Client: The target is a TetR family transcriptional regulator C-terminal domain-containing protein from Microbacterium, possibly just one domain of it.

Target sequence: MDLFRHLVKTAFRNEERPGIVQAYTVLSAESVTDDHPGRDFFQTRYRTLRSEVDQAFRAVCAERGVDAPDTVDHAAAGILAVMDGLQVQWLLDPDRVELARASQFAIEALVAAVLSPQPSDVSA

Starting antibody Fv: VH: EVQLVESGGGLVQPGGSLRLSCAASGYDLDDHVTHWVRQAPGKGLEWIGGIITELGLSIFSPKFKGRFTISADTSKNTAYLQMNSLRAEDTAVYYCARFDWYKNKAYWGQGTLVTVSS VL: DIQMTQSPSSLSASVGDRVTITCRASSSVSSIRVHWYQQKPGKAPKLLIYSNSNLASGVPSRFSGSRSGTDFTLTISSLQPEDFATYYCQQSKNGGLRLTFGQGTKVEIK

In silico complex, binder last:
Amino acid sequence: MDLFRHLVKTAFRNEERPGIVQAYTVLSAESVTDDHPGRDFFQTRYRTLRSEVDQAFRAVCAERGVDAPDTVDHAAAGILAVMDGLQVQWLLDPDRVELARASQFAIEALVAAVLSPQPSDVSA
Amino acid sequence: EVQLVESGGGLVQPGGSLRLSCAASGYDLDDHVTHWVRQAPGKGLEWIGGIITELGLSIFSPKFKGRFTISADTSKNTAYLQMNSLRAEDTAVYYCARFDWYKNKAYWGQGTLVTVSS
Amino acid sequence: DIQMTQSPSSLSASVGDRVTITCRASSSVSSIRVHWYQQKPGKAPKLLIYSNSNLASGVPSRFSGSRSGTDFTLTISSLQPEDFATYYCQQSKNGGLRLTFGQGTKVEIK
Repeated sequence: MDLFRHLVKTAFRNEERPGIVQAYTVLSAESVTDDHPGRDFFQTRYRTLRSEVDQAFRAVCAERGVDAPDTVDHAAAGILAVMDGLQVQWLLDPDRVELARASQFAIEALVAAVLSPQPSDVSA
Repeated sequence: EVQLVESGGGLVQPGGSLRLSCAASGYDLDDHVTHWVRQAPGKGLEWIGGIITELGLSIFSPKFKGRFTISADTSKNTAYLQMNSLRAEDTAVYYCARFDWYKNKAYWGQGTLVTVSS
Repeated sequence: DIQMTQSPSSLSASVGDRVTITCRASSSVSSIRVHWYQQKPGKAPKLLIYSNSNLASGVPSRFSGSRSGTDFTLTISSLQPEDFATYYCQQSKNGGLRLTFGQGTKVEIK
């Protein structure tokens, strides 16, 4: 749970530093091209972050007696995607998107889904 | 109060190296992009590059690729400009800066003079 | 990278004159933001205008900024003796990490 609390605290901190959030958002998006000088950095960064969030999910699952290995991989990627996507929306419309509270809601929802998996009715 | 203080300038021979420091106070370097800008005597302002210190990620103007590096030590709240293979045209006042345009502010240090001469 | 071509390189004007300085961007990308600085000899630059048209704190209202297409303009509506300085535009794009300065305009008072 400490990592998830840290991610929520990071979202609150980012509301105070929109310049850094904007620089990160633009550079990470640009890095998806093969020749971008930041590509290796962001590729490594996302691999490291996914591993850390995956480990945190597995620790919480073990503490709570939950065995959900398939959902943990998706939840780790999902946490990072939601935080990045909310930053983009917040940068474009800060009056309508509350970065920290929206991030907290999404993080708590994903943690809850890993701990108490529910049948989905959005199956293809 | 936000302050930026450059140091480490001086006289250096062509081909030499020099490391400039930018000591920040009144804020955490991890919360803002730190920029390096230089100005040769009688010339205009020239952006060198910037760093996101929390990530250790730096970006440079294409002109300065290869000879200059930007780094930081967050425990000292200090950014650095490492300059190698110095040439006479690198003679300039070097500034560090923080640009908070969304808060209608820009912070500059006082500048530090680097003179490259034999 | 976006280049900023600043003109004129220098000008002479009288107190009370309207002065216009232009920076032209090499690209028409709408995400370009231009900031204007005043620099007096021996001092660091001072922010005048941020994000094209917003007046910085403590800057007199005779300074204004505008954009038309790729042309970004700083206007001094009535030049004062303390406005003798060199002026620079600065572009920021997509978060302000990649910056470019114009070449500068020296304003001399007759």

Where is the site?

Consultant: It is a mostly helical surface, with the basic R13 and R17 alongside nonpolar residues such as I20, A23, Y24, L27, F41 and F42. Target residues have no prefix, while H: and L: mark the antibody's heavy and light chains, each numbered sequentially. Every structure and binding effect here is computed, not measured.

Client: The first step is H:I52T, in CDR-H2. What happens?

Consultant: It is predicted to bind far worse. H:I52 rests against A23, whereas the threonine design cannot be placed reliably on the target, so there are no new contacts to compare. A smaller, polar side chain probably suits this nonpolar patch poorly. The starting design remains the running best.

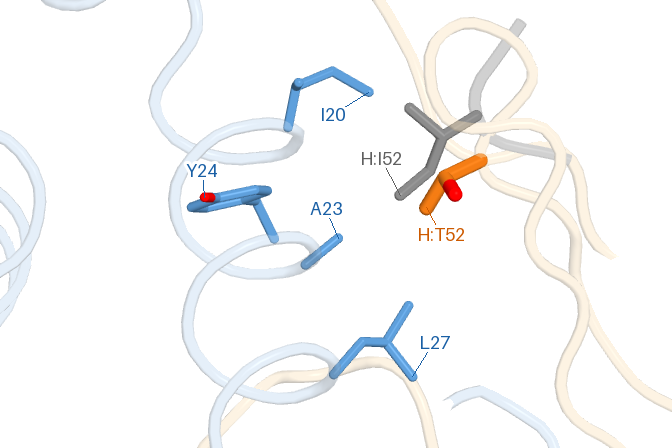
H:I52T near I20, A23, Y24 and L27, with the old side chain gray, the new one orange and target residues blue. These views use one predicted model apiece and draw its polar contacts as dashes; a bond that most other predictions lack is treated as absent in the text.

Client: What about L:G95P with L:G96E, in CDR-L3?

Consultant: The pair ranks higher and becomes the running best. L:G95 only grazes the target, while proline lies against Q22, A23 and V26. Neither residue at L:96 makes a steady contact at this stage. L:L97 gains contact with A23, although L:N94 leaves V26 and H:E54 loses its salt bridge to R13. Proline may add nonpolar surface and stiffen the loop, but neither swap can be credited alone.

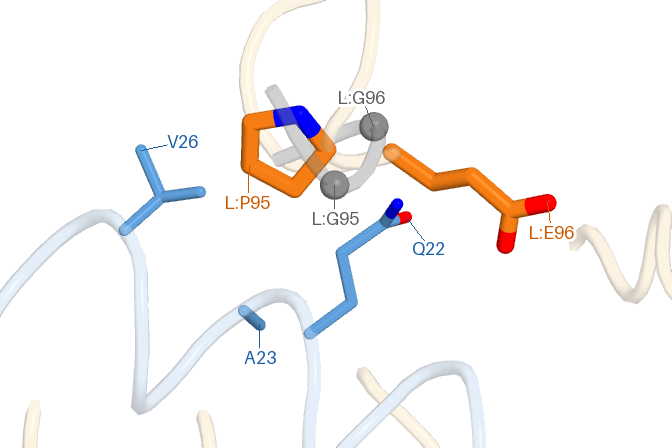
L:G95P and L:G96E with target residues Q22, A23 and V26.

Client: On that background, how do H:D30T and H:H32V fare in CDR-H1?

Consultant: They are computed to be unfavorable and are dropped. Threonine keeps the backbone hydrogen bond that H:D30 makes to R17 and adds a hydrogen bond to R13. Valine, like histidine, only brushes I20. These contacts don't explain the decline; losing negative charge near the arginines or losing the histidine ring might.

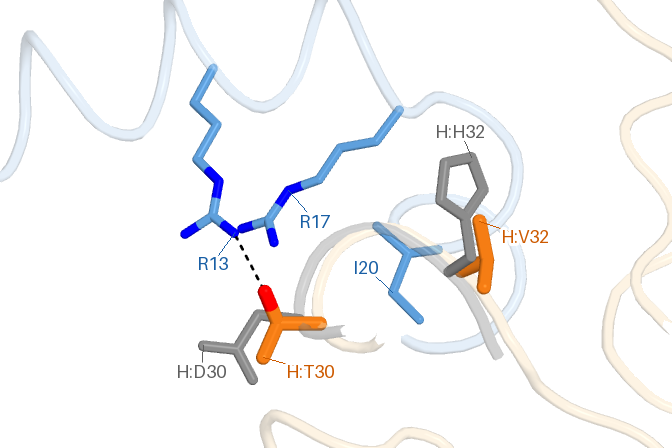
H:D30T and H:H32V with target residues R13, R17 and I20.

Client: And H:D30I together with H:Y102S in CDR-H3?

Consultant: That design ranks far lower, so the running best stands. Isoleucine gives up the backbone hydrogen bond to R17 and merely skims R13, R17 and I20. H:Y102 covers P18 and G19, but serine hardly reaches P18. An aromatic ring fits well over proline and glycine, so its removal plausibly matters, though the two swaps' shares are unknown.

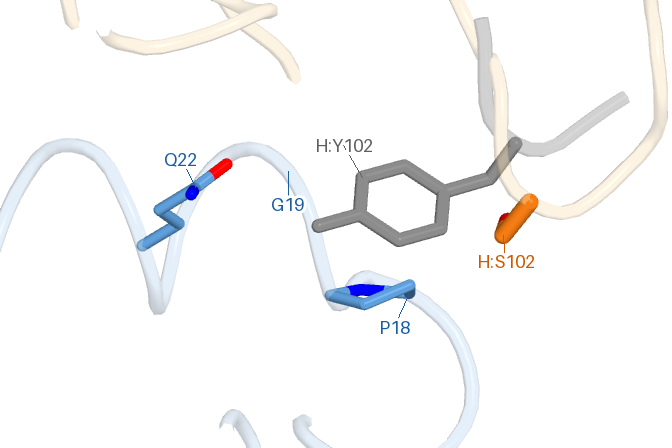
H:Y102S with target residues P18, G19 and Q22.

Client: What does H:D30E do by itself?

Consultant: It is predicted to be deleterious and is not kept. Glutamate forms a salt bridge with R13 in place of the backbone hydrogen bond to R17. Since the charge is unchanged, I infer that the shorter aspartate fits the loop's geometry better. A new salt bridge need not repay what it displaces.

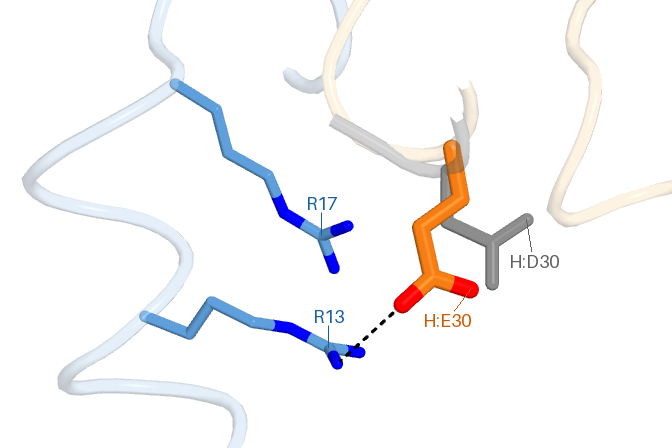
H:D30E with target residues R13 and R17.

Client: How about H:L57Y, in CDR-H2?

Consultant: This swap is predicted to be beneficial and joins the CDR-L3 pair in the running best. Leucine contacts F41 and F42; tyrosine keeps both and extends to L27 and G38. Nearby, H:L55 also gains contact with F42. The larger ring probably fills this hydrophobic, aromatic patch more completely.

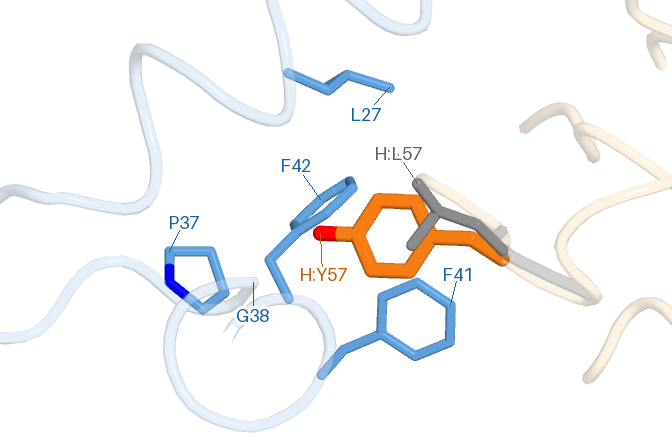
H:L57Y with target residues L27, P37, G38, F41 and F42.

Client: Back in CDR-H1, what comes of H:D30I with H:D31N?

Consultant: It ranks worse, and both aspartates stay. Isoleucine again loses the backbone hydrogen bond to R17. Asparagine still leans on R17 and hydrogen-bonds to it, but H:D31's salt bridges to R13 and R17 disappear, as does H:D28's to R13. In exchange, H:E54 pairs with R13, H:I52 reaches L27 and H:Y57 hydrogen-bonds to the G38 backbone. Removing two acids beside the arginines seems to outweigh those gains.

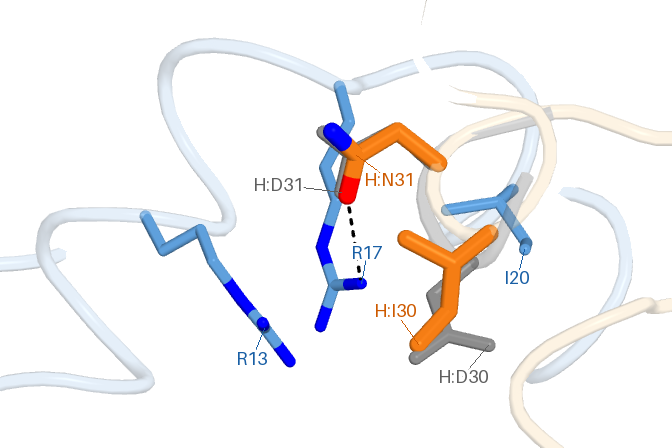
H:D30I and H:D31N with target residues R13, R17 and I20.

Client: And H:V33I, in the same loop?

Consultant: It is predicted to be neutral, leaving the running best unchanged. Valine and isoleucine both make only glancing contact with I20 and A23, so the extra carbon apparently finds little to engage.

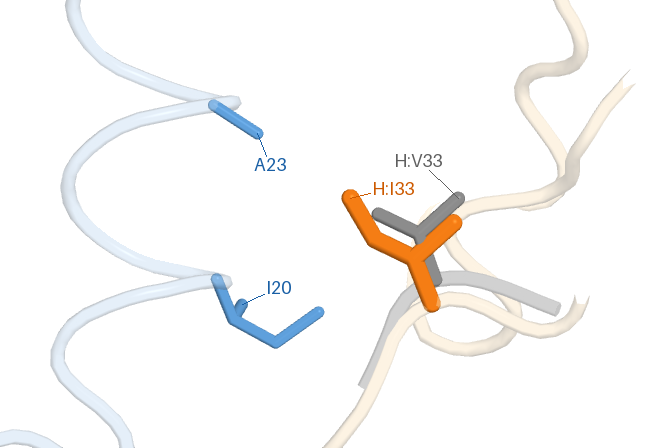
H:V33I with target residues I20 and A23.

Client: What is the effect of H:I52V, in CDR-H2?

Consultant: The design is predicted to bind worse, so isoleucine stays. In the running best, H:I52 sits against I20. Valine does too, and H:Y57 gains a hydrogen bond to the G38 backbone, so the contacts alone don't account for the result. Taken with the threonine swap, it suggests that this position needs isoleucine's bulk as well as its nonpolar character.

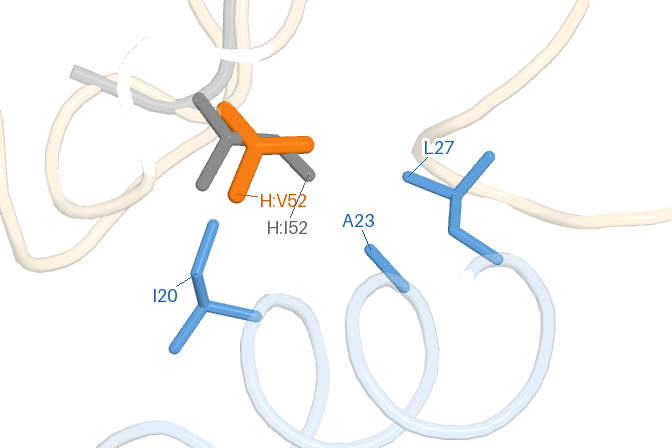
H:I52V with target residues I20, A23 and L27.

Client: How does H:H32Y, in CDR-H1, compare?

Consultant: It ranks about the same and is not carried forward. Either ring touches I20 only lightly. The hydrogen bond from H:Y57 to the G38 backbone appears here too, with no evident net benefit.

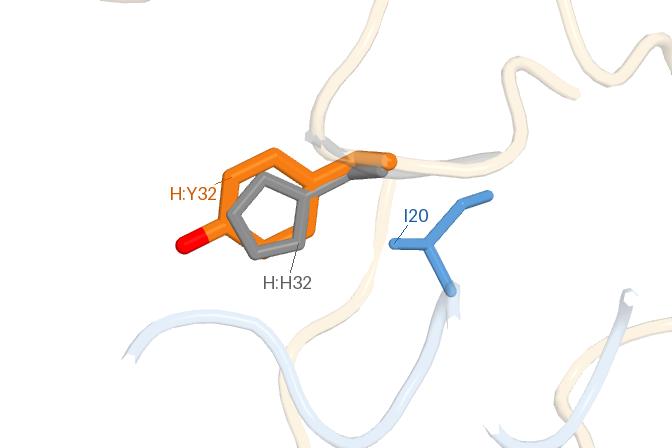
H:H32Y with target residue I20.

Client: What about L:N54K in CDR-L2 with L:R98S in CDR-L3?

Consultant: Together they are predicted to be neutral, and the running best holds. Neither position steadily contacts the target before or after; the starting design's salt bridge from L:R98 to E30 is already absent. L:P95 regains contact with V26, while L:E96 loses a contact with G19 that it has by now acquired. These shifts may offset each other.

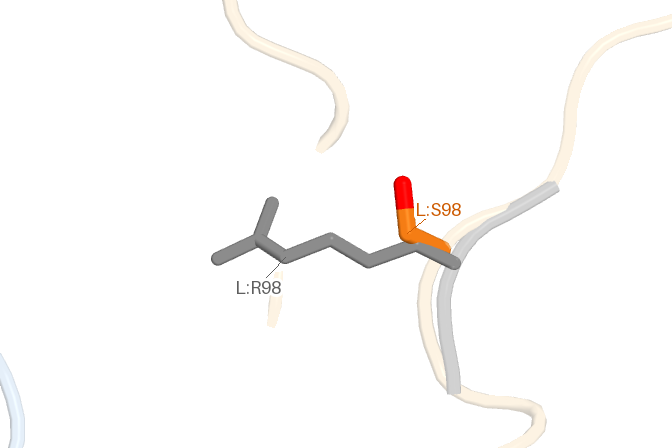
L:R98S, with no target residue close enough to be drawn.

Client: And H:H32A, in CDR-H1?

Consultant: That is computed to be unfavorable, so histidine remains. Alanine grazes I20 much as histidine does, but H:I52 loses its packing against I20. A ring at H:32 may support neighboring residues indirectly. That would fit the neutral tyrosine swap and the lower rank of the pair containing valine.

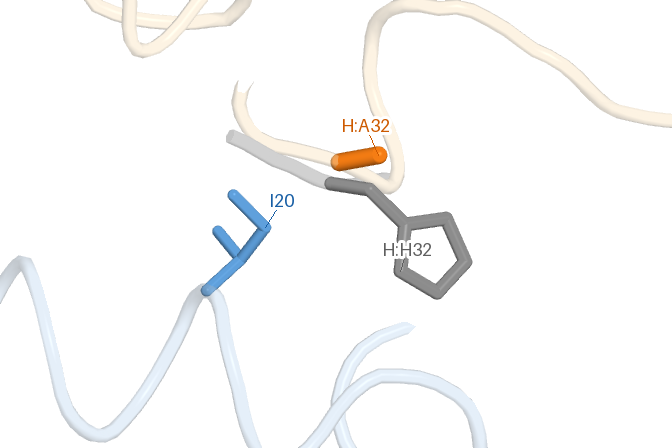
H:H32A with target residue I20.

Client: What happens with H:D30E in CDR-H1 plus H:Y57F in CDR-H2?

Consultant: The combination ranks lower and is set aside. Glutamate again trades the backbone hydrogen bond to R17 for a salt bridge with R13. Phenylalanine keeps tyrosine's contacts with L27, G38, F41 and F42. H:D30E is unfavorable alone in the earlier step and could explain this result, so the value of the tyrosine hydroxyl stays unresolved.

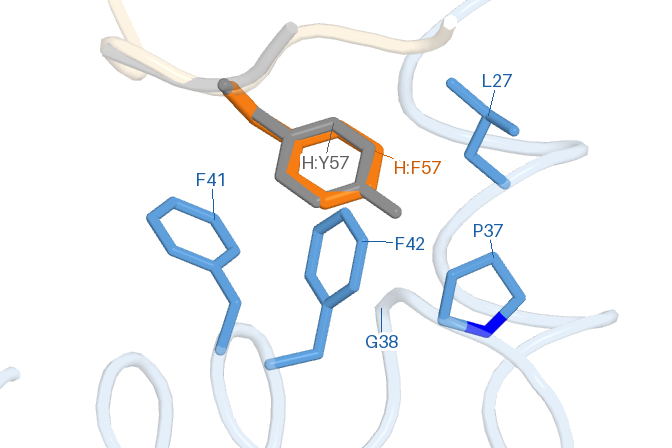
H:Y57F with target residues L27, P37, G38, F41 and F42.

Client: How do H:L55N and H:I59S, both in CDR-H2, fare?

Consultant: They are predicted to be strongly deleterious, and neither is kept. H:L55 nestles among Y24, F41, F42 and R45, whereas asparagine retains only F41 and R45. Serine loses H:I59's faint contact with L27. A polar amide in an aromatic patch is a likely cause, but this step does not separate the swaps.

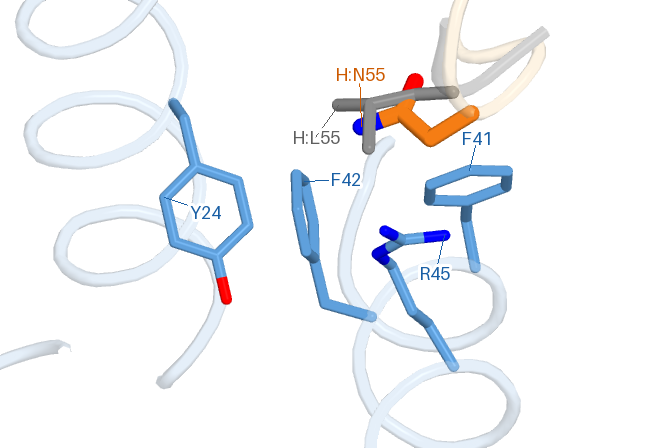
H:L55N with target residues Y24, F41, F42 and R45.

Client: Which design is best overall?

Consultant: The one carrying L:G95P, L:G96E and H:L57Y. It ranks far higher than the start, and its predicted interface is moderately confident.

Final sequence: VH: EVQLVESGGGLVQPGGSLRLSCAASGYDLDDHVTHWVRQAPGKGLEWIGGIITELGYSIFSPKFKGRFTISADTSKNTAYLQMNSLRAEDTAVYYCARFDWYKNKAYWGQGTLVTVSS VL: DIQMTQSPSSLSASVGDRVTITCRASSSVSSIRVHWYQQKPGKAPKLLIYSNSNLASGVPSRFSGSRSGTDFTLTISSLQPEDFATYYCQQSKNPELRLTFGQGTKVEIK

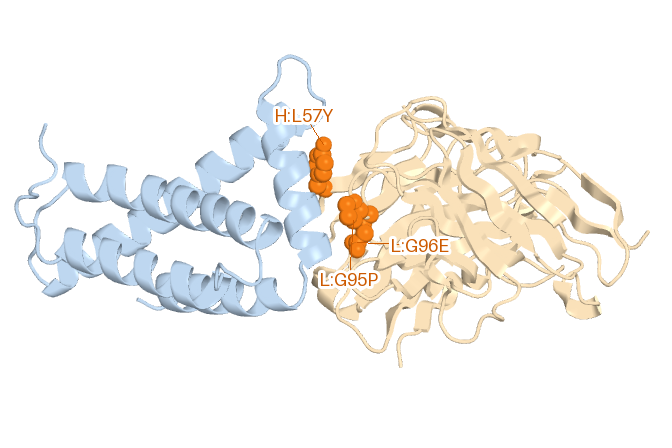
The final complex, with the target pale blue, the binder pale orange and side chains that differ from the start as orange spheres.

Client: So what does this target want from a binder?

Consultant: The predictions favor acids facing R13 and R17, supplied by H:D28, H:D31 and H:E54, with a short aspartate at H:30. Across the nonpolar surface that includes I20, Y24, L27, F41 and F42, they favor substantial hydrophobic side chains: isoleucine at H:52, leucine at H:55 and tyrosine at H:57. A ring at H:32 appears to give indirect support. H:Y102 over P18 and G19, and the L:P95 and L:E96 pair beside the nonpolar L:L97, complete the interface. The evidence for H:31, H:55, H:102 and that light-chain pair comes only from combined swaps, and for H:D28, H:E54 and L:L97 only from modelled contacts.

The predictions argue against shrinking H:I52 or H:H32, lengthening H:D30, stripping acids from CDR-H1, and putting small polar residues where large side chains cover the target.